Biochemist: The starting design is a 93-residue minibinder against a universal stress protein from Halobacteria. How does it sit?

Target: MAILAAIDETERSERVVEVANDLATTYDDPLVALHVVPDDEYRAHKESLEDIPGMEDFSLSQQADSAKRFAQQFVIETVDVDTERLRPRGRVGAVTDEILAEVDDLEPRYLVIGGRHRSPAGKVVFGSTAQRLLLDAGCPVVSQIVDGN

Starting binder: GINFKPIFILFFFLFEGIISFAAEKLGDKKIEEMKEKILKEIFKEIRKLIREKDKEKAKKFFEKLKEMVKEIFPNEEVQKAFLILIDKFKKKV

Structural biologist: All structures and outcomes here are computed, not measured, and real binding may differ. Binder helix 1 lays hydrophobic side chains against target H45, L49, M55 and F70. Helix 2 meets target F70 and F74 and forms salt bridges with target E11, E14, R69 and E77, while helix 4 touches target I52. Each step mutates the best binder so far, the reference.

Biochemist: Binder I9, in helix 1, rests against target E9 and F70. What does I9R do?

Structural biologist: It is predicted to be tolerated, leaving the reference unchanged. Arginine leaves target F70, touches H35 and forms salt bridges with E9 and E41, perhaps an even trade.

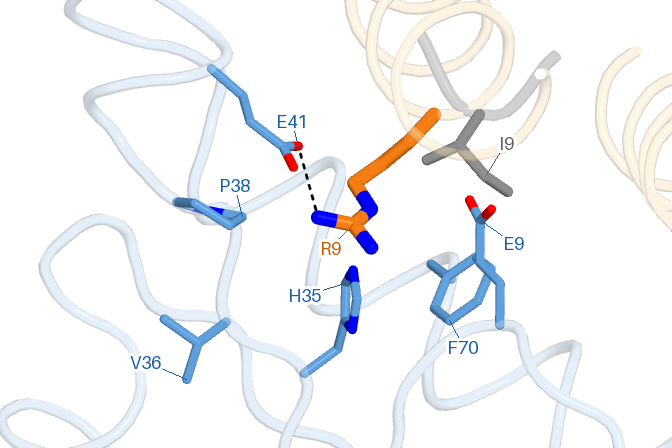
I9R, with the old side chain gray, the new one orange, and target residues including E9, H35, E41 and F70 blue. Dashes in these pictures mark polar contacts in a single prediction; the text follows the consensus of the predictions, so the two can differ.

Biochemist: What about K35W with L85R? Binder K35, in helix 2, lies near the like-charged target R69, and L85, in helix 4, touches target I52.

Structural biologist: The pair is inferior by the score and is dropped. No reliable pose emerges, so contacts cannot explain the result, and neither mutation can be singled out.

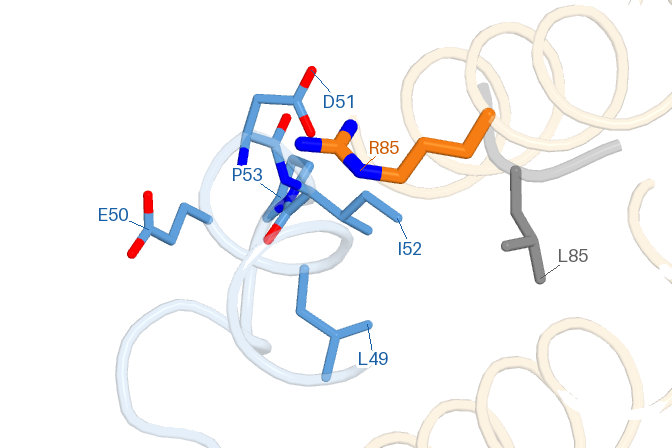
L85R, with the variant laid onto the earlier pose near target D51, I52 and P53.

Biochemist: Binder K5, early in helix 1, touches target E9. And K5P?

Structural biologist: Computed binding holds level, so K5 stays. Proline keeps that contact and probably sits near enough to the helix's start to cause little disruption.

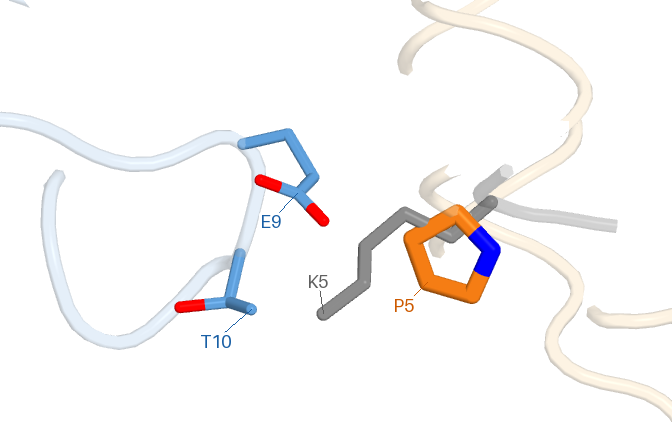
K5P beside target E9 and T10.

Biochemist: Farther along, binder F21 contacts target G54. How does F21I fare?

Structural biologist: It is far superior by the score and becomes the reference. Isoleucine nestles against target loop residues M55, D57 and F58. Binder S20 and K25 gain hydrogen bonds to target Q62 and G54, although binder K88 loses its salt bridge to target D51. The smaller, branched side chain may let the helix settle against the loop.

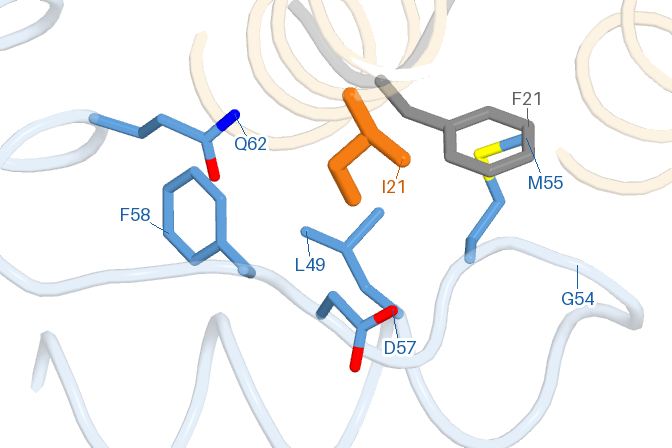
F21I near target G54, M55, D57 and F58, with the old binder laid onto the new pose.

Biochemist: Binder F12, in helix 1, leans on target F70. What happens with F12H?

Structural biologist: It is about equal by the score and is not kept. Histidine makes no lasting target contact, suggesting that this aromatic pairing is dispensable.

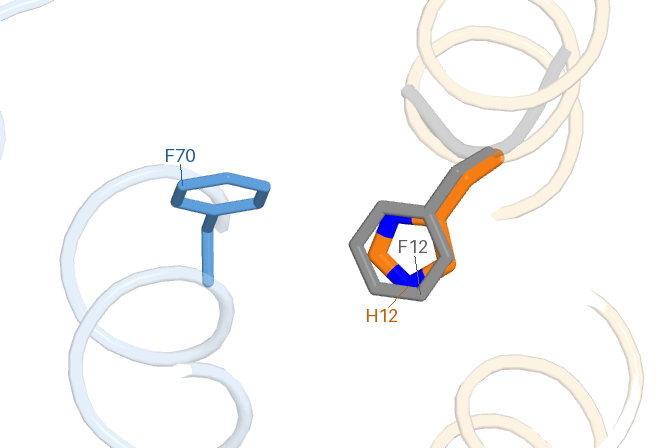
F12H beside target F70.

Biochemist: Nearby, binder L10 now only grazes target H45. What about L10K?

Structural biologist: Computed binding goes up, making this the reference. Lysine lies along target H45 and hydrogen bonds to target S48, while binder I9 picks up target F70. A polar group seems to suit these polar neighbours.

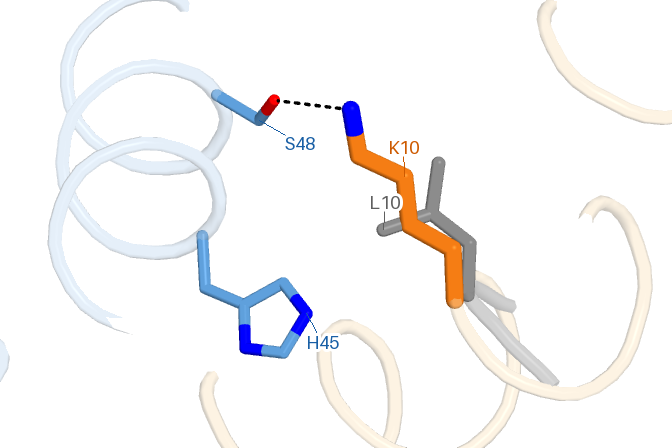
L10K with target H45 and S48.

Biochemist: In helix 2, binder K40 touches target Q73. Does K40E matter?

Structural biologist: The reversal is predicted to be tolerated, and the reference stands. Glutamate touches the same neutral glutamine, so charge probably matters little here.

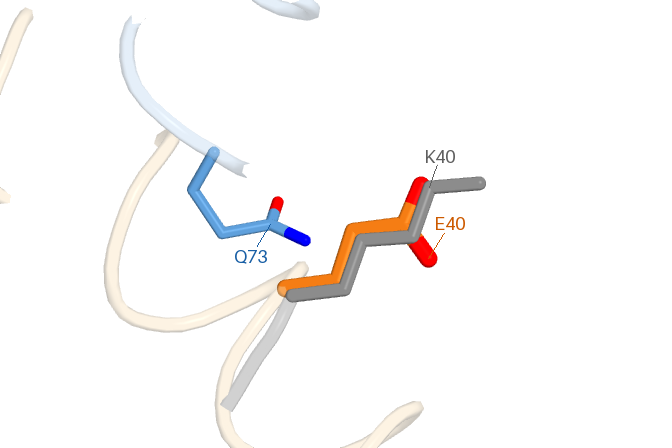
K40E beside target Q73.

Biochemist: Back at binder I9, against target E9 and F70, what does I9V give?

Structural biologist: Computed binding barely moves, and isoleucine stays. Valine keeps target E9 but loses F70. As with arginine, that contact appears optional.

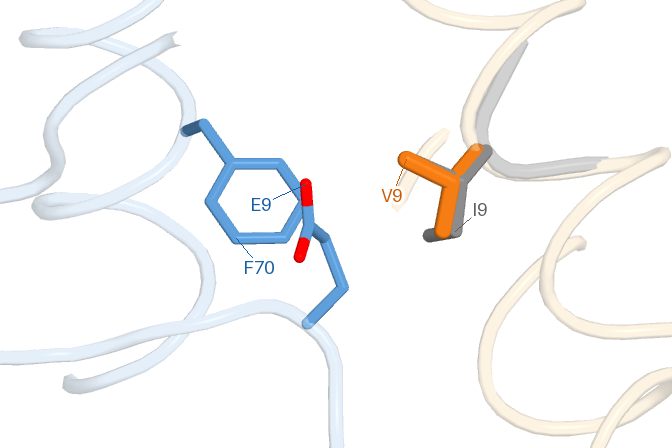
I9V with target E9 and F70.

Biochemist: Binder F43, in helix 2, sits among target F70, Q73, F74 and E77. What follows from F43N?

Structural biologist: It is predicted to be damaging and is discarded. Asparagine finds no stable partner on the target, and the binder sits differently. A small amide probably cannot replace the ring's broad packing surface.

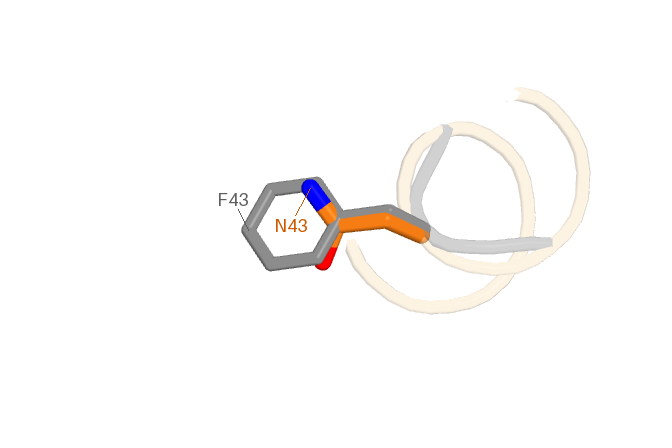
F43N, with the old binder laid onto the new pose and no target residue close enough to draw.

Biochemist: Binder I18, in helix 1, touches target M55. And I18L?

Structural biologist: Computed binding goes down, so I18 remains. Leucine reaches target L49 and I52 as well as M55, but binder S20 loses its backbone hydrogen bond with target Q62, and binder I21 leaves target D57. The altered branching may nudge the helix out of place.

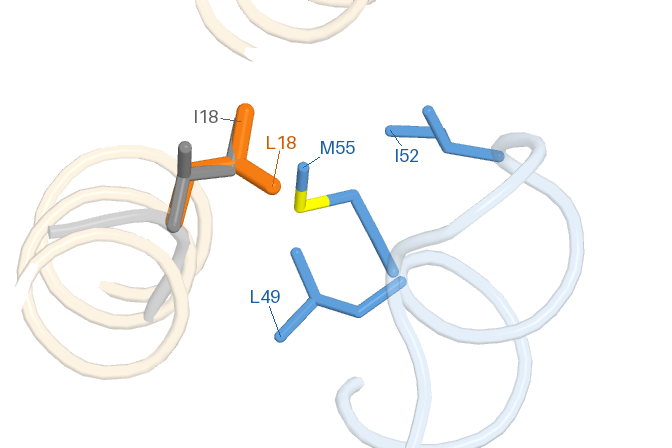
I18L among target L49, I52 and M55.

Biochemist: What about I21A, where binder I21 meets target M55, D57 and F58?

Structural biologist: That step is inferior by the score and is set aside. Alanine retains only target M55, and the bond between binder S20 and target Q62 disappears again. Taken with phenylalanine, this suggests that the site favors intermediate bulk.

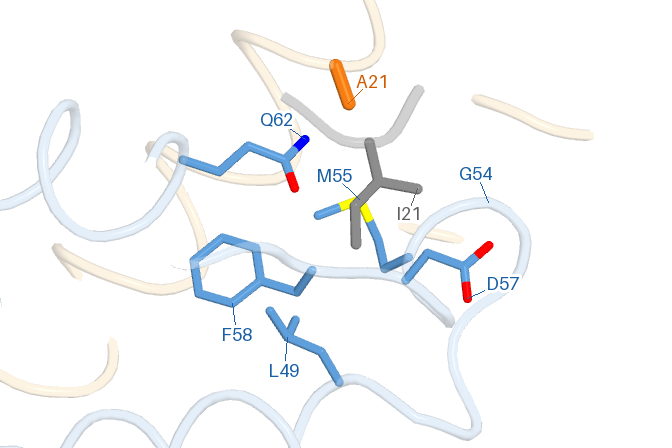
I21A near target M55, D57, F58 and Q62.

Biochemist: Binder F13, in helix 1, contacts target V37, H45, S66 and F70. How does F13T compare?

Structural biologist: Computed binding goes down, and F13 stays. Threonine holds only target H45, while binder I9 and F12 both lose target F70. The ring likely fills a space that threonine cannot.

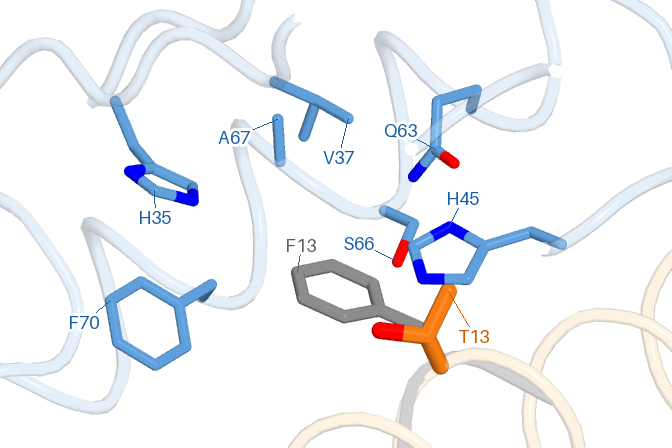
F13T among target V37, H45, S66 and F70.

Biochemist: Next come K5L and E16D together, both in helix 1. Binder K5 touches target E9, while binder E16 touches target S66, forms a salt bridge with target R69 and lies near the like-charged target D65.

Structural biologist: The combination is predicted to be advantageous and becomes the reference. Leucine touches target T10. Aspartate keeps target S66 and the R69 bridge without crowding D65, and binder S20 gains a hydrogen bond to target R69. Some contacts go, including binder K35's salt bridge with target D65. Reduced repulsion may help, but neither mutation appears alone, so the credit cannot be assigned.

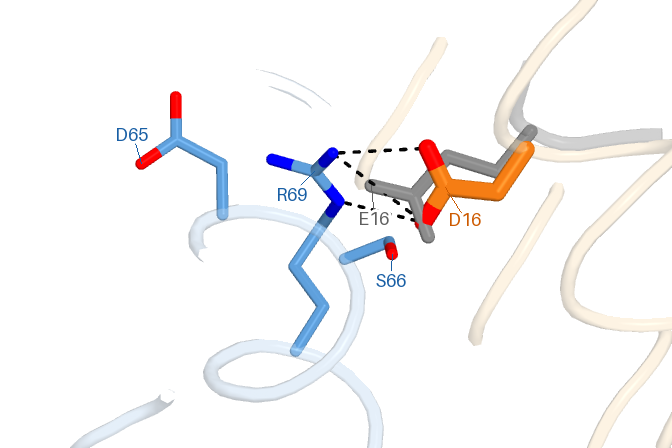
E16D with target D65, S66 and R69.

Biochemist: And L14E with D16V? In the same helix, binder L14 rests on target H45, S48 and L49, while binder D16 meets target S66 and R69.

Structural biologist: By the score this variant is inferior, and neither mutation is kept. Glutamate hydrogen bonds to target H45 and S48, but binder K10 loses its bond to that serine. Valine keeps target S66 and gives up the R69 bridge. Either that loss or placing a charge beside target L49 could be responsible.

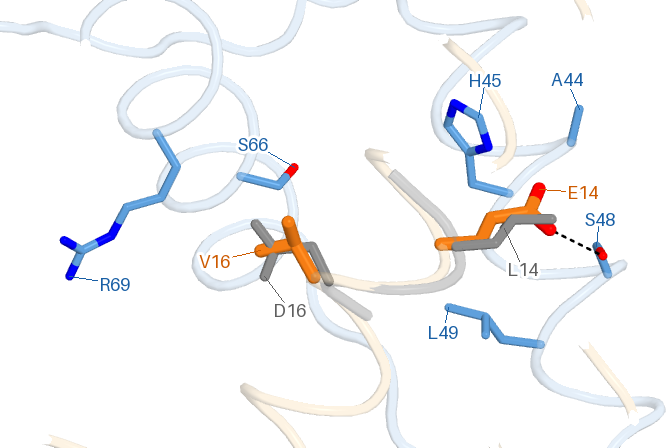
L14E and D16V near target H45, S48, L49, S66 and R69.

Biochemist: Returning to binder F43, against target F70, Q73, F74 and E77, what does F43Y do?

Structural biologist: Tyrosine is predicted to be tolerated, without displacing the reference. It keeps those partners, although binder R51 loses its salt bridge to target E11. Set beside asparagine, it points to the aromatic ring as the useful feature.

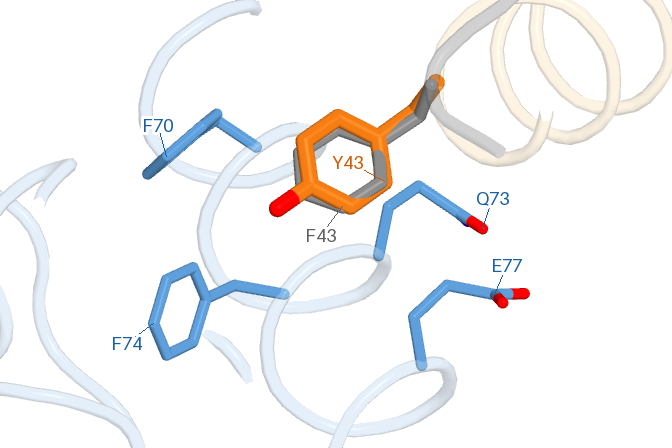
F43Y among target F70, Q73, F74 and E77.

Biochemist: Binder K10 touches target H45 and hydrogen bonds to target S48. What about K10H?

Structural biologist: Computed binding is essentially unchanged, so lysine stays. Histidine keeps target H45 without the hydrogen bond. Lysine's advantage over leucine may therefore come from polarity or steadier contact with target H45, more than from that bond.

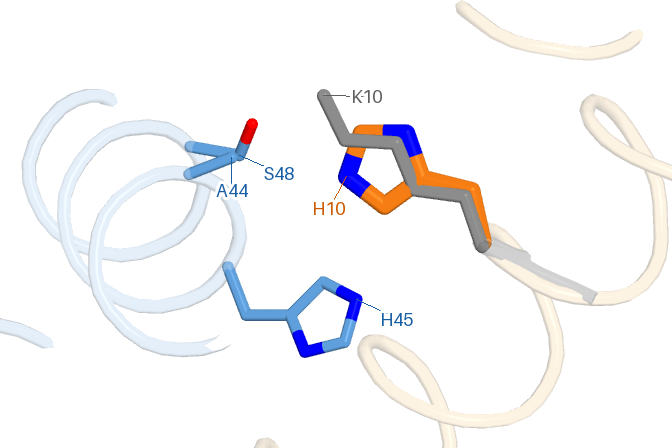
K10H beside target A44, H45 and S48.

Biochemist: And F13R, replacing the binder ring that meets target V37, H45, S66 and F70?

Structural biologist: The mutation is predicted to be damaging and is not adopted. Arginine keeps target H45, forms a salt bridge with E9 and hydrogen bonds to H35, but abandons the ring's other partners. Binder K10 also loses its bond to target S48. New polar contacts apparently cannot repay the lost packing.

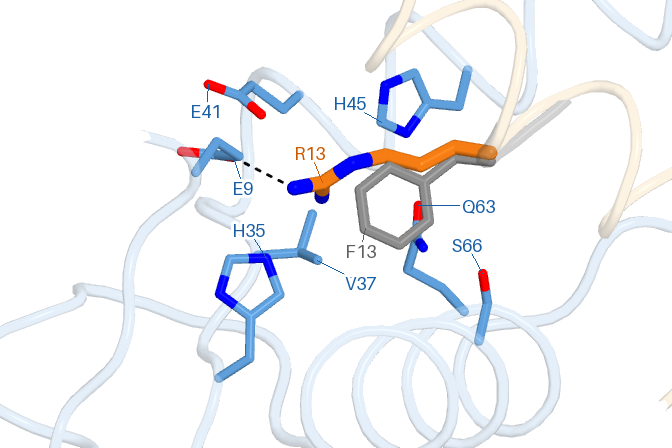
F13R near target E9, H35, V37 and H45.

Biochemist: Which design comes out best overall?

Structural biologist: The one carrying F21I, L10K, K5L and E16D. It is far superior to the start by the score, and its interface is predicted with confidence.

Final binder: GINFLPIFIKFFFLFDGIISIAAEKLGDKKIEEMKEKILKEIFKEIRKLIREKDKEKAKKFFEKLKEMVKEIFPNEEVQKAFLILIDKFKKKV

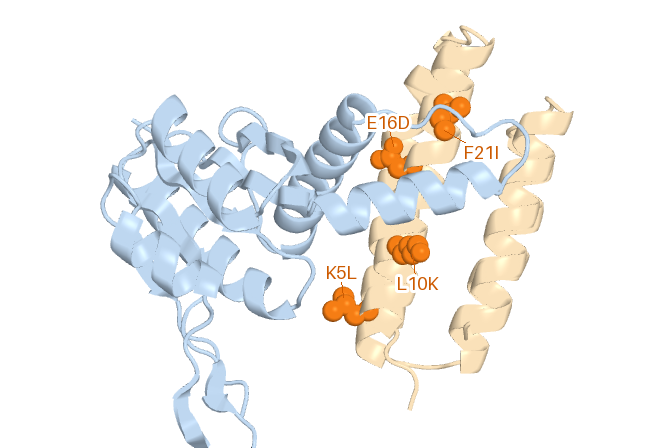
The final complex, with the target pale blue, the binder pale orange and side chains that differ from the start as orange spheres.

Biochemist: So what does this target want from a binder?

Structural biologist: The predictions favor aromatic rings at binder positions 13 and 43, both against target F70, with phenylalanine or tyrosine serving at 43. They favor isoleucine at binder 18 and 21, against the target loop around M55, and lysine or histidine at binder 10, beside target H45. Leucine at binder 5 and 14 and aspartate at 16, facing target R69, are supported only by paired mutations. Binder R47 and R51 pair with target glutamates, though no step tests them, while binder positions 5, 9, 12 and 40 show some freedom.

The predictions argue against replacing either key ring with a small polar residue, putting arginine at binder 13, or making 21 much larger or smaller. They also caution against adding contacts at the expense of neighbouring ones, as even the modest switch to leucine at binder 18 does.